The target is a GAF domain-containing protein from Micrococcaceae, possibly a single domain of it.

Target sequence: MEELTVVFARLKGLLLTELKAGQAVEDLAEAVKKSVPGSLGAGVSLIDDQGRRRSTGYTDDVVAAADALQYELGQGPCLTAWAAESTVQIDDVQQDDRWPLWSEAVAGLPLRSTLSTALIHDGKSIGALKVYSPLPSAFSTQHRK

Starting minibinder: MPAVSLKVPDFDTVEEAIKYADENKEKEARKYYEENGGDLIGYIAVYVQYFIIIIETKIRINQ

Predicted starting complex, target first:
Amino acid sequence: MEELTVVFARLKGLLLTELKAGQAVEDLAEAVKKSVPGSLGAGVSLIDDQGRRRSTGYTDDVVAAADALQYELGQGPCLTAWAAESTVQIDDVQQDDRWPLWSEAVAGLPLRSTLSTALIHDGKSIGALKVYSPLPSAFSTQHRK
Amino acid sequence: MPAVSLKVPDFDTVEEAIKYADENKEKEARKYYEENGGDLIGYIAVYVQYFIIIIETKIRINQ
Repeated sequence: MEELTVVFARLKGLLLTELKAGQAVEDLAEAVKKSVPGSLGAGVSLIDDQGRRRSTGYTDDVVAAADALQYELGQGPCLTAWAAESTVQIDDVQQDDRWPLWSEAVAGLPLRSTLSTALIHDGKSIGALKVYSPLPSAFSTQHRK
Repeated sequence: MPAVSLKVPDFDTVEEAIKYADENKEKEARKYYEENGGDLIGYIAVYVQYFIIIIETKIRINQ
């Protein structure tokens, strides 16, 4: 958690002087990547009440592409997490059939396991957090202790 | 599985939002972590939500 403390201190300085929401969200995504064991990429999105991404931050093009495909196809783990105000875990994209169009679209990416969770403030889903790994089962419940 | 949910007050200034986050984020994140079987993602999500609340406060005040 030392990584989150350092990022929080740096972003406080930026927020007190000048804020660019895209840069702040990008820096948050980097902090998430560094804080989650086994992750090779992360994303953070601010999502409005119509389900549109207002500000996004991604650590890499793989996460960015996988997220964009969810919105293009109207299905996927992060959209589902945001809409259902829940956490969605995929142990292996190649074995999961909940979002078949999205799974086919990302099949060529080095992305095998993901964890997506809604960000909820005052009863409203205001965004989503996601992490991914090119290894299956990187975020299984057996490793959350 | 339920996601992390925060209820925090509206703030009149970004400085108030930052002060509130500084005073509360670690204890809320640790509380969530301990209550949910060591959920690291939930811990991180609390921190991220406090950052987002500060960002949203700045956007609201500047609009």

All structures and binding outcomes here are computed predictions, not measurements.

How does a candidate with Ile59 to Leu bind compared with its parent, the best design so far? It is predicted to bind about equally well, so the parent stays. In the binder's second helix, Ile59 only grazes the target's Ala21, whereas Leu rests against it. Meanwhile the binder's Lys58 loses contact with the target's Leu19, and the two small changes may cancel.

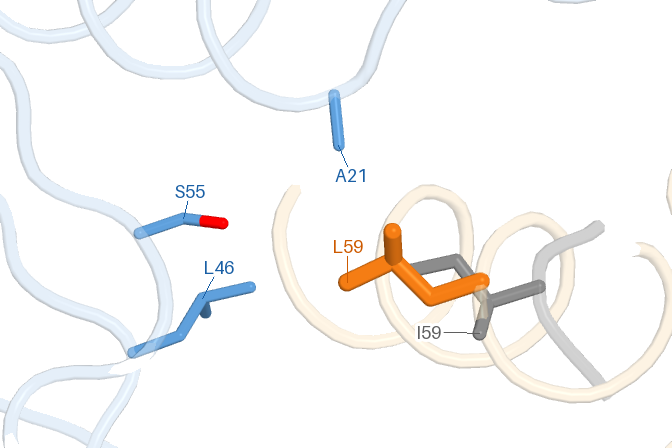
Ile59 to Leu near the target's Ala21, Leu46 and Ser55, with the old side chain gray, the new one orange and target residues blue. Dashes in these pictures mark polar contacts in a single prediction; the text goes by what most predictions agree on, which may be fewer bonds.

Is Lys7 to Tyr good or bad news for binding? The prediction is neutral, and the mutation is dropped. In the binder's opening loop, Tyr lies against the target's Asp122, which Lys hardly reached. Nearby, a backbone hydrogen bond forms to the target's Thr87 while one to Glu85 is lost, suggesting an even trade.

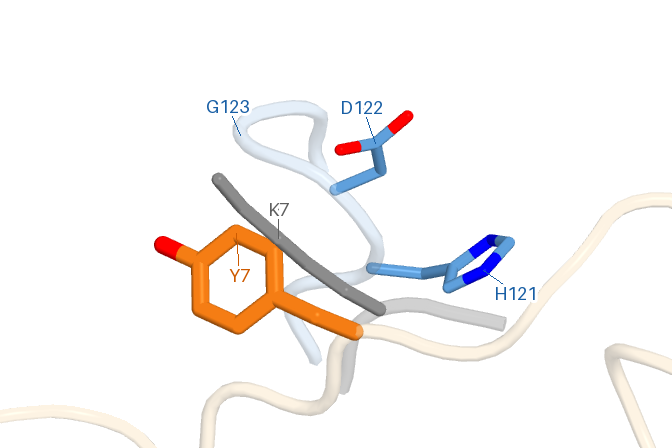
Lys7 to Tyr beside the target's His121, Asp122 and Gly123.

Does Asp22 to Ser improve on the parent? No, predicted binding is about the same, and the parent remains. Asp22, in the binder's first helix, forms a salt bridge with the target's Lys12. The uncharged Ser gives this up and only brushes Lys12 and Phe8, so the bridge appears dispensable.

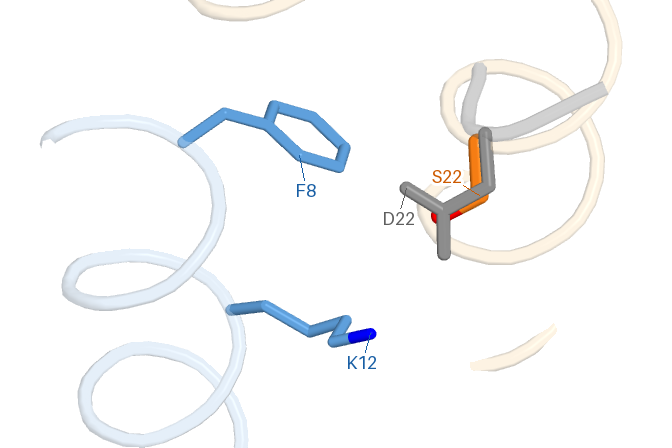
Asp22 to Ser with the target's Phe8 and Lys12.

What is the binding outcome of Asp22 to Glu? No meaningful shift is predicted, so Asp stays. The longer Glu keeps the salt bridge and also reaches the target's Phe8, though the binder's loop loses contacts with the target's Ile120 and His121. With Asp, Ser and Glu faring alike, neither charge nor length seems decisive here.

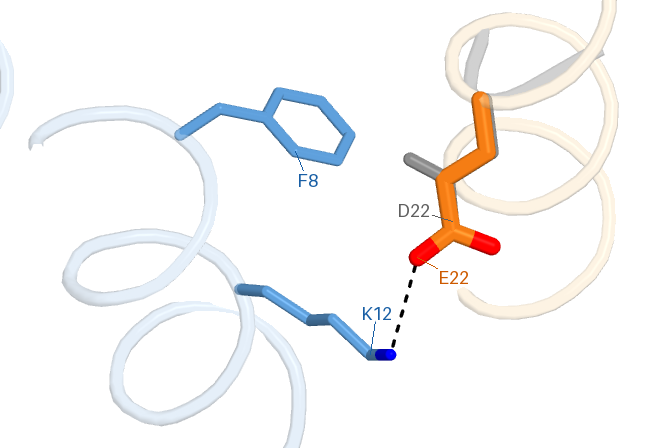
Asp22 to Glu with the target's Phe8 and Lys12.

Would Ile54 to His strengthen the binder's grip? No, the predicted grip is far weaker, and the mutation is rejected. Ile54, in the second helix, nestles against the target's Phe8 and Leu15. With His, no reliable bound arrangement emerges, so its contacts are unknown. A polar ring plausibly fits this oily patch poorly.

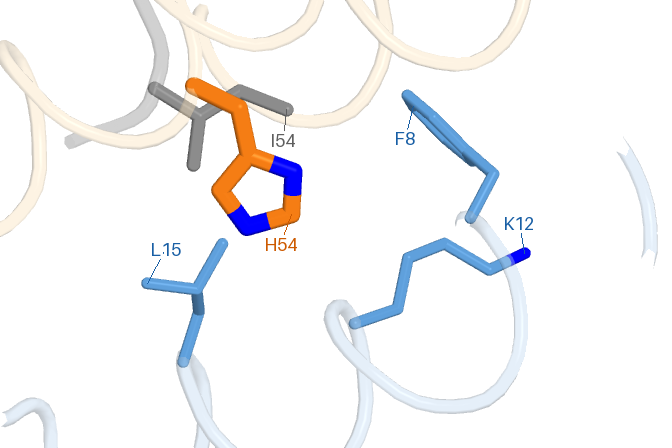
Ile54 to His, overlaid on the parent's pose, with the target's Phe8, Lys12 and Leu15.

How does Val8 to Thr change affinity? It is predicted to raise it, and this candidate becomes the parent. In the binder's loop, Val8 simply leans on the target's His121. Thr is similar in shape but carries a hydroxyl, and it hydrogen-bonds to His121 while its backbone bonds to the target's Asp122. The binder's Val4 also gains a backbone bond with the target's Ile120, although Ala3 loses its bond with the target's Glu85. The new polar links probably anchor the loop better.

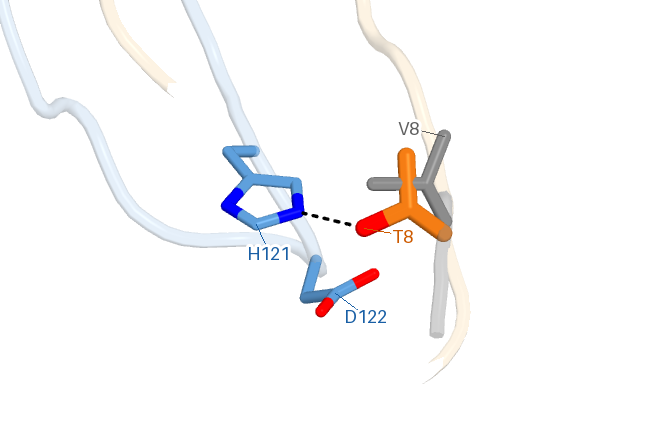
Val8 to Thr beside the target's His121 and Asp122.

How does a candidate with Gln49 to Ile compare with this parent? It is predicted to bind more tightly and takes over as parent. Gln49, in the second helix, touches the target's Leu119 and Ile120 and hydrogen-bonds to the backbone of Ile120. Ile keeps only the Leu119 contact, and the binder's neighboring Val48 now meets Leu119 too. Hydrophobic packing on this target strand seems worth more than the lost bond.

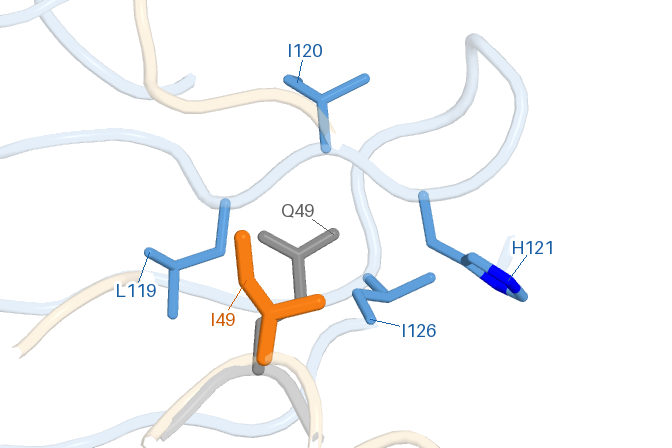
Gln49 to Ile with the target's Leu119, Ile120, His121 and Ile126.

What does Ala3 to Asp mean for binding? Predicted binding suffers, so Ala stays. This loop residue of the binder sits against the target's Ser86 and Ala118. Asp touches the target's Ile120 instead, and the backbone hydrogen bond between the binder's Met1 and the target's Thr87 disappears. The larger side chain may push the end of the loop out of place.

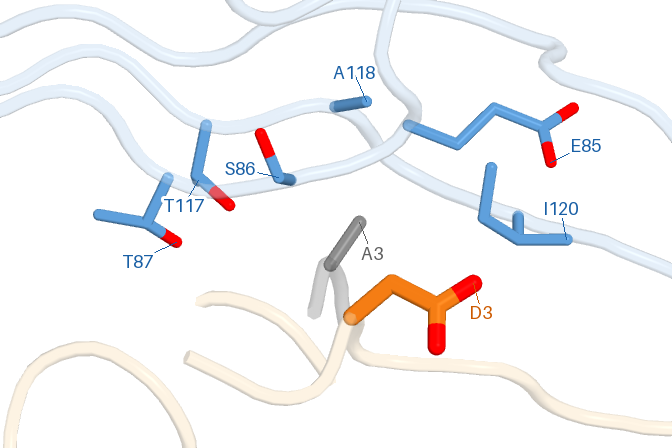
Ala3 to Asp with the target's Glu85, Ser86, Thr87, Ala118 and Ile120.

Does Ile18 to Gln represent an improvement? Yes, predicted binding improves, making this the new parent. In the first helix, Ile18 contacts the target's Lys12 and Leu16, while Gln retains only Lys12. Elsewhere, the binder's Tyr47 and Tyr50 gain contact with the target's Phe8, and its Phe51 with the target's Ala24, as a few contacts with the target's Phe8, Leu15 and Leu16 fall away. A polar side chain may suit the charged Lys12, but the benefit could also come from this repacking of aromatic rings.

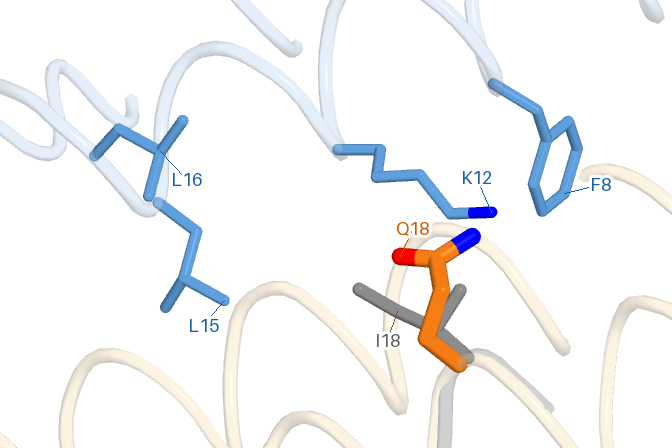
Ile18 to Gln with the target's Phe8, Lys12, Leu15 and Leu16.

What comes of Ala45 to Ser? Predicted binding hardly moves, and the parent is kept. Ala45, in the second helix, lies at the edge of contact with the target's Leu119 and Leu129. Ser skims these and the target's Thr117 without forming a hydrogen bond to the target, so its hydroxyl seems to add little.

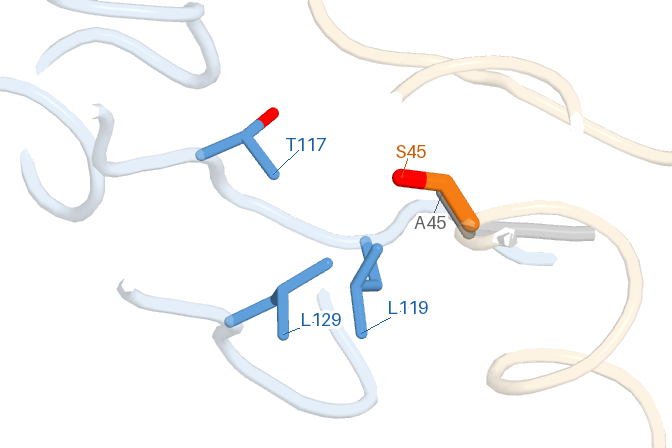
Ala45 to Ser near the target's Thr117, Leu119 and Leu129.

Would Glu56 to Leu tighten the grip? No, predicted binding stays roughly where it was, and Glu remains. This second-helix position exchanges a glancing contact with the target's Ile126 for one with Leu46. It probably sits too far out for a hydrophobic side chain to pay off.

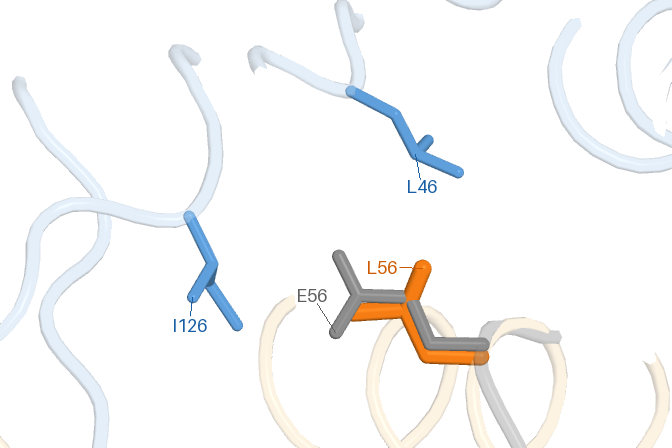
Glu56 to Leu near the target's Leu46 and Ile126.

How does Ala3 to Met affect affinity? It is predicted to lower it, so the mutation is discarded. Met contacts the target's Glu85 and Ile120 in place of Ser86 and Ala118, and the binder's Met1 again loses its backbone bond to the target's Thr87. Since charged Asp and nonpolar Met cause the same loss, size is the likelier problem.

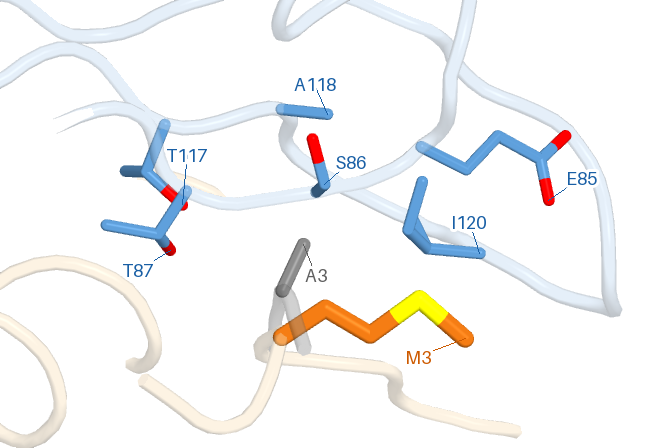
Ala3 to Met with the target's Glu85, Ser86, Thr87, Ala118 and Ile120.

How does a candidate with Leu6 to Tyr bind relative to the parent? It is predicted to bind more weakly, and Leu is retained. Both versions of this loop residue make backbone hydrogen bonds with the target's Ile120 and Asp122, and the candidate even gains contacts elsewhere. The contacts do not explain the decline.

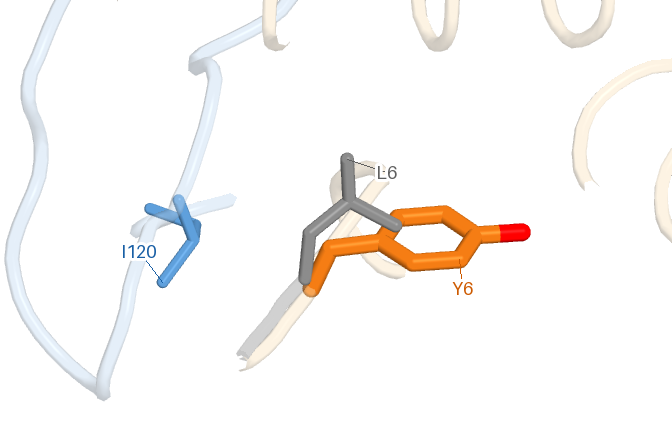
Leu6 to Tyr beside the target's Ile120.

Is Tyr50 to Glu good or bad news? Predicted binding suffers badly, and the parent stands. Tyr50, in the second helix, presses against the target's Phe8, whereas Glu scarcely reaches Phe8 or Lys12. The binder shifts, and its Ile41, Tyr43 and Ile44 lose contact with the target's Val36, Met1 and Leu4, respectively. Replacing a broad ring with a charge beside Phe8 appears to unseat the helix.

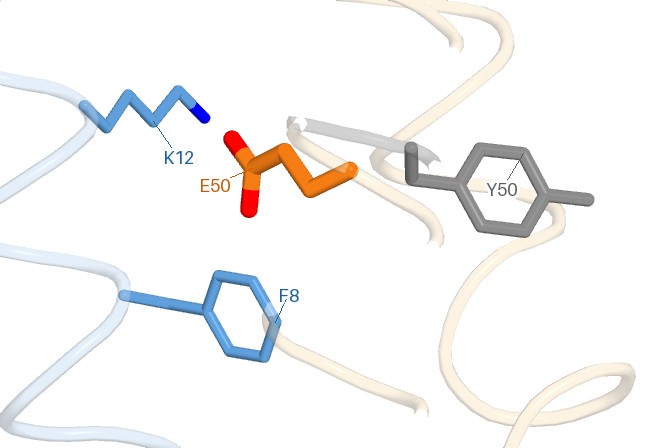
Tyr50 to Glu with the target's Phe8 and Lys12.

Is Val48 to Ala an improvement? No, predicted binding is essentially level, so Val stays. In the second helix, Val48 touches the target's Leu28 and Leu119, and the smaller Ala keeps only Leu119. The binder's Ile55 gains contact with the target's Ala24, perhaps compensating. The salt bridge from the binder's Asp22 also vanishes, again with no evident cost.

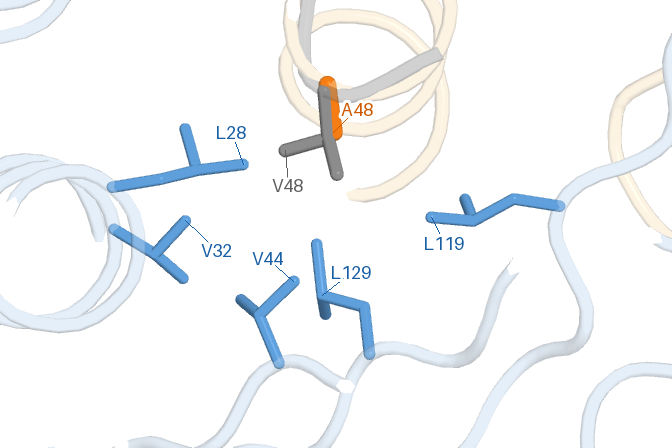
Val48 to Ala among the target's Leu28, Val32, Val44, Leu119 and Leu129.

What is the outcome of Ile53 to Leu? No real change in binding is predicted, and the parent is kept. Both side chains reach from the second helix to the target's His121, and Leu also meets the target's Ile126. Either hydrophobic shape seems adequate.

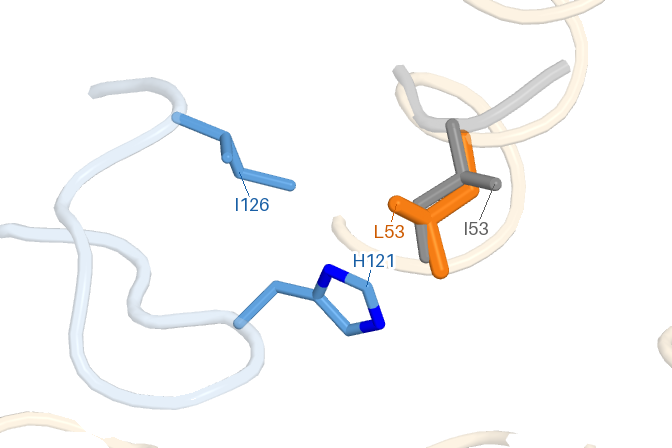
Ile53 to Leu with the target's His121 and Ile126.

The best design overall carries Val8 to Thr, Gln49 to Ile and Ile18 to Gln. It is predicted to bind far better than the starting design, with a confidently modelled interface.

Final sequence: MPAVSLKTPDFDTVEEAQKYADENKEKEARKYYEENGGDLIGYIAVYVIYFIIIIETKIRINQ

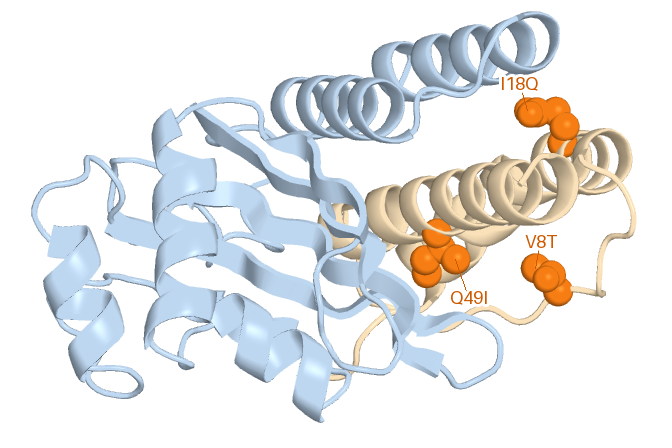
The final complex, with the target pale blue, the binder pale orange and the side chains that differ from the start as orange spheres.

The predictions favor a binder that lays a hydrophobic helix against the target's Leu4, Phe8, Leu11, Leu28 and Leu119. The binder's Ile44, Tyr47, Phe51 and Ile52 supply much of that surface, though none was mutated. Among the tested positions, the predictions favor an aromatic ring at 50 and an aliphatic side chain at 54, both against the target's Phe8, and a hydrophobic side chain at 49 against its Leu119. Polar Gln is preferred over Ile at 18, beside the target's Lys12.

They also favor a loop held by backbone hydrogen bonds to the target's Thr87, Ile120 and Asp122, with small Ala at binder position 3, Leu at 6, and Thr at 8 to hydrogen-bond with the target's His121. Binder positions 7, 22, 45, 48, 53, 56 and 59 tolerate the mutations tried without a predicted gain. What the predictions disfavor is extra bulk at 3, Tyr at 6 and, most strongly, Glu at 50 or His at 54, next to the target's Phe8.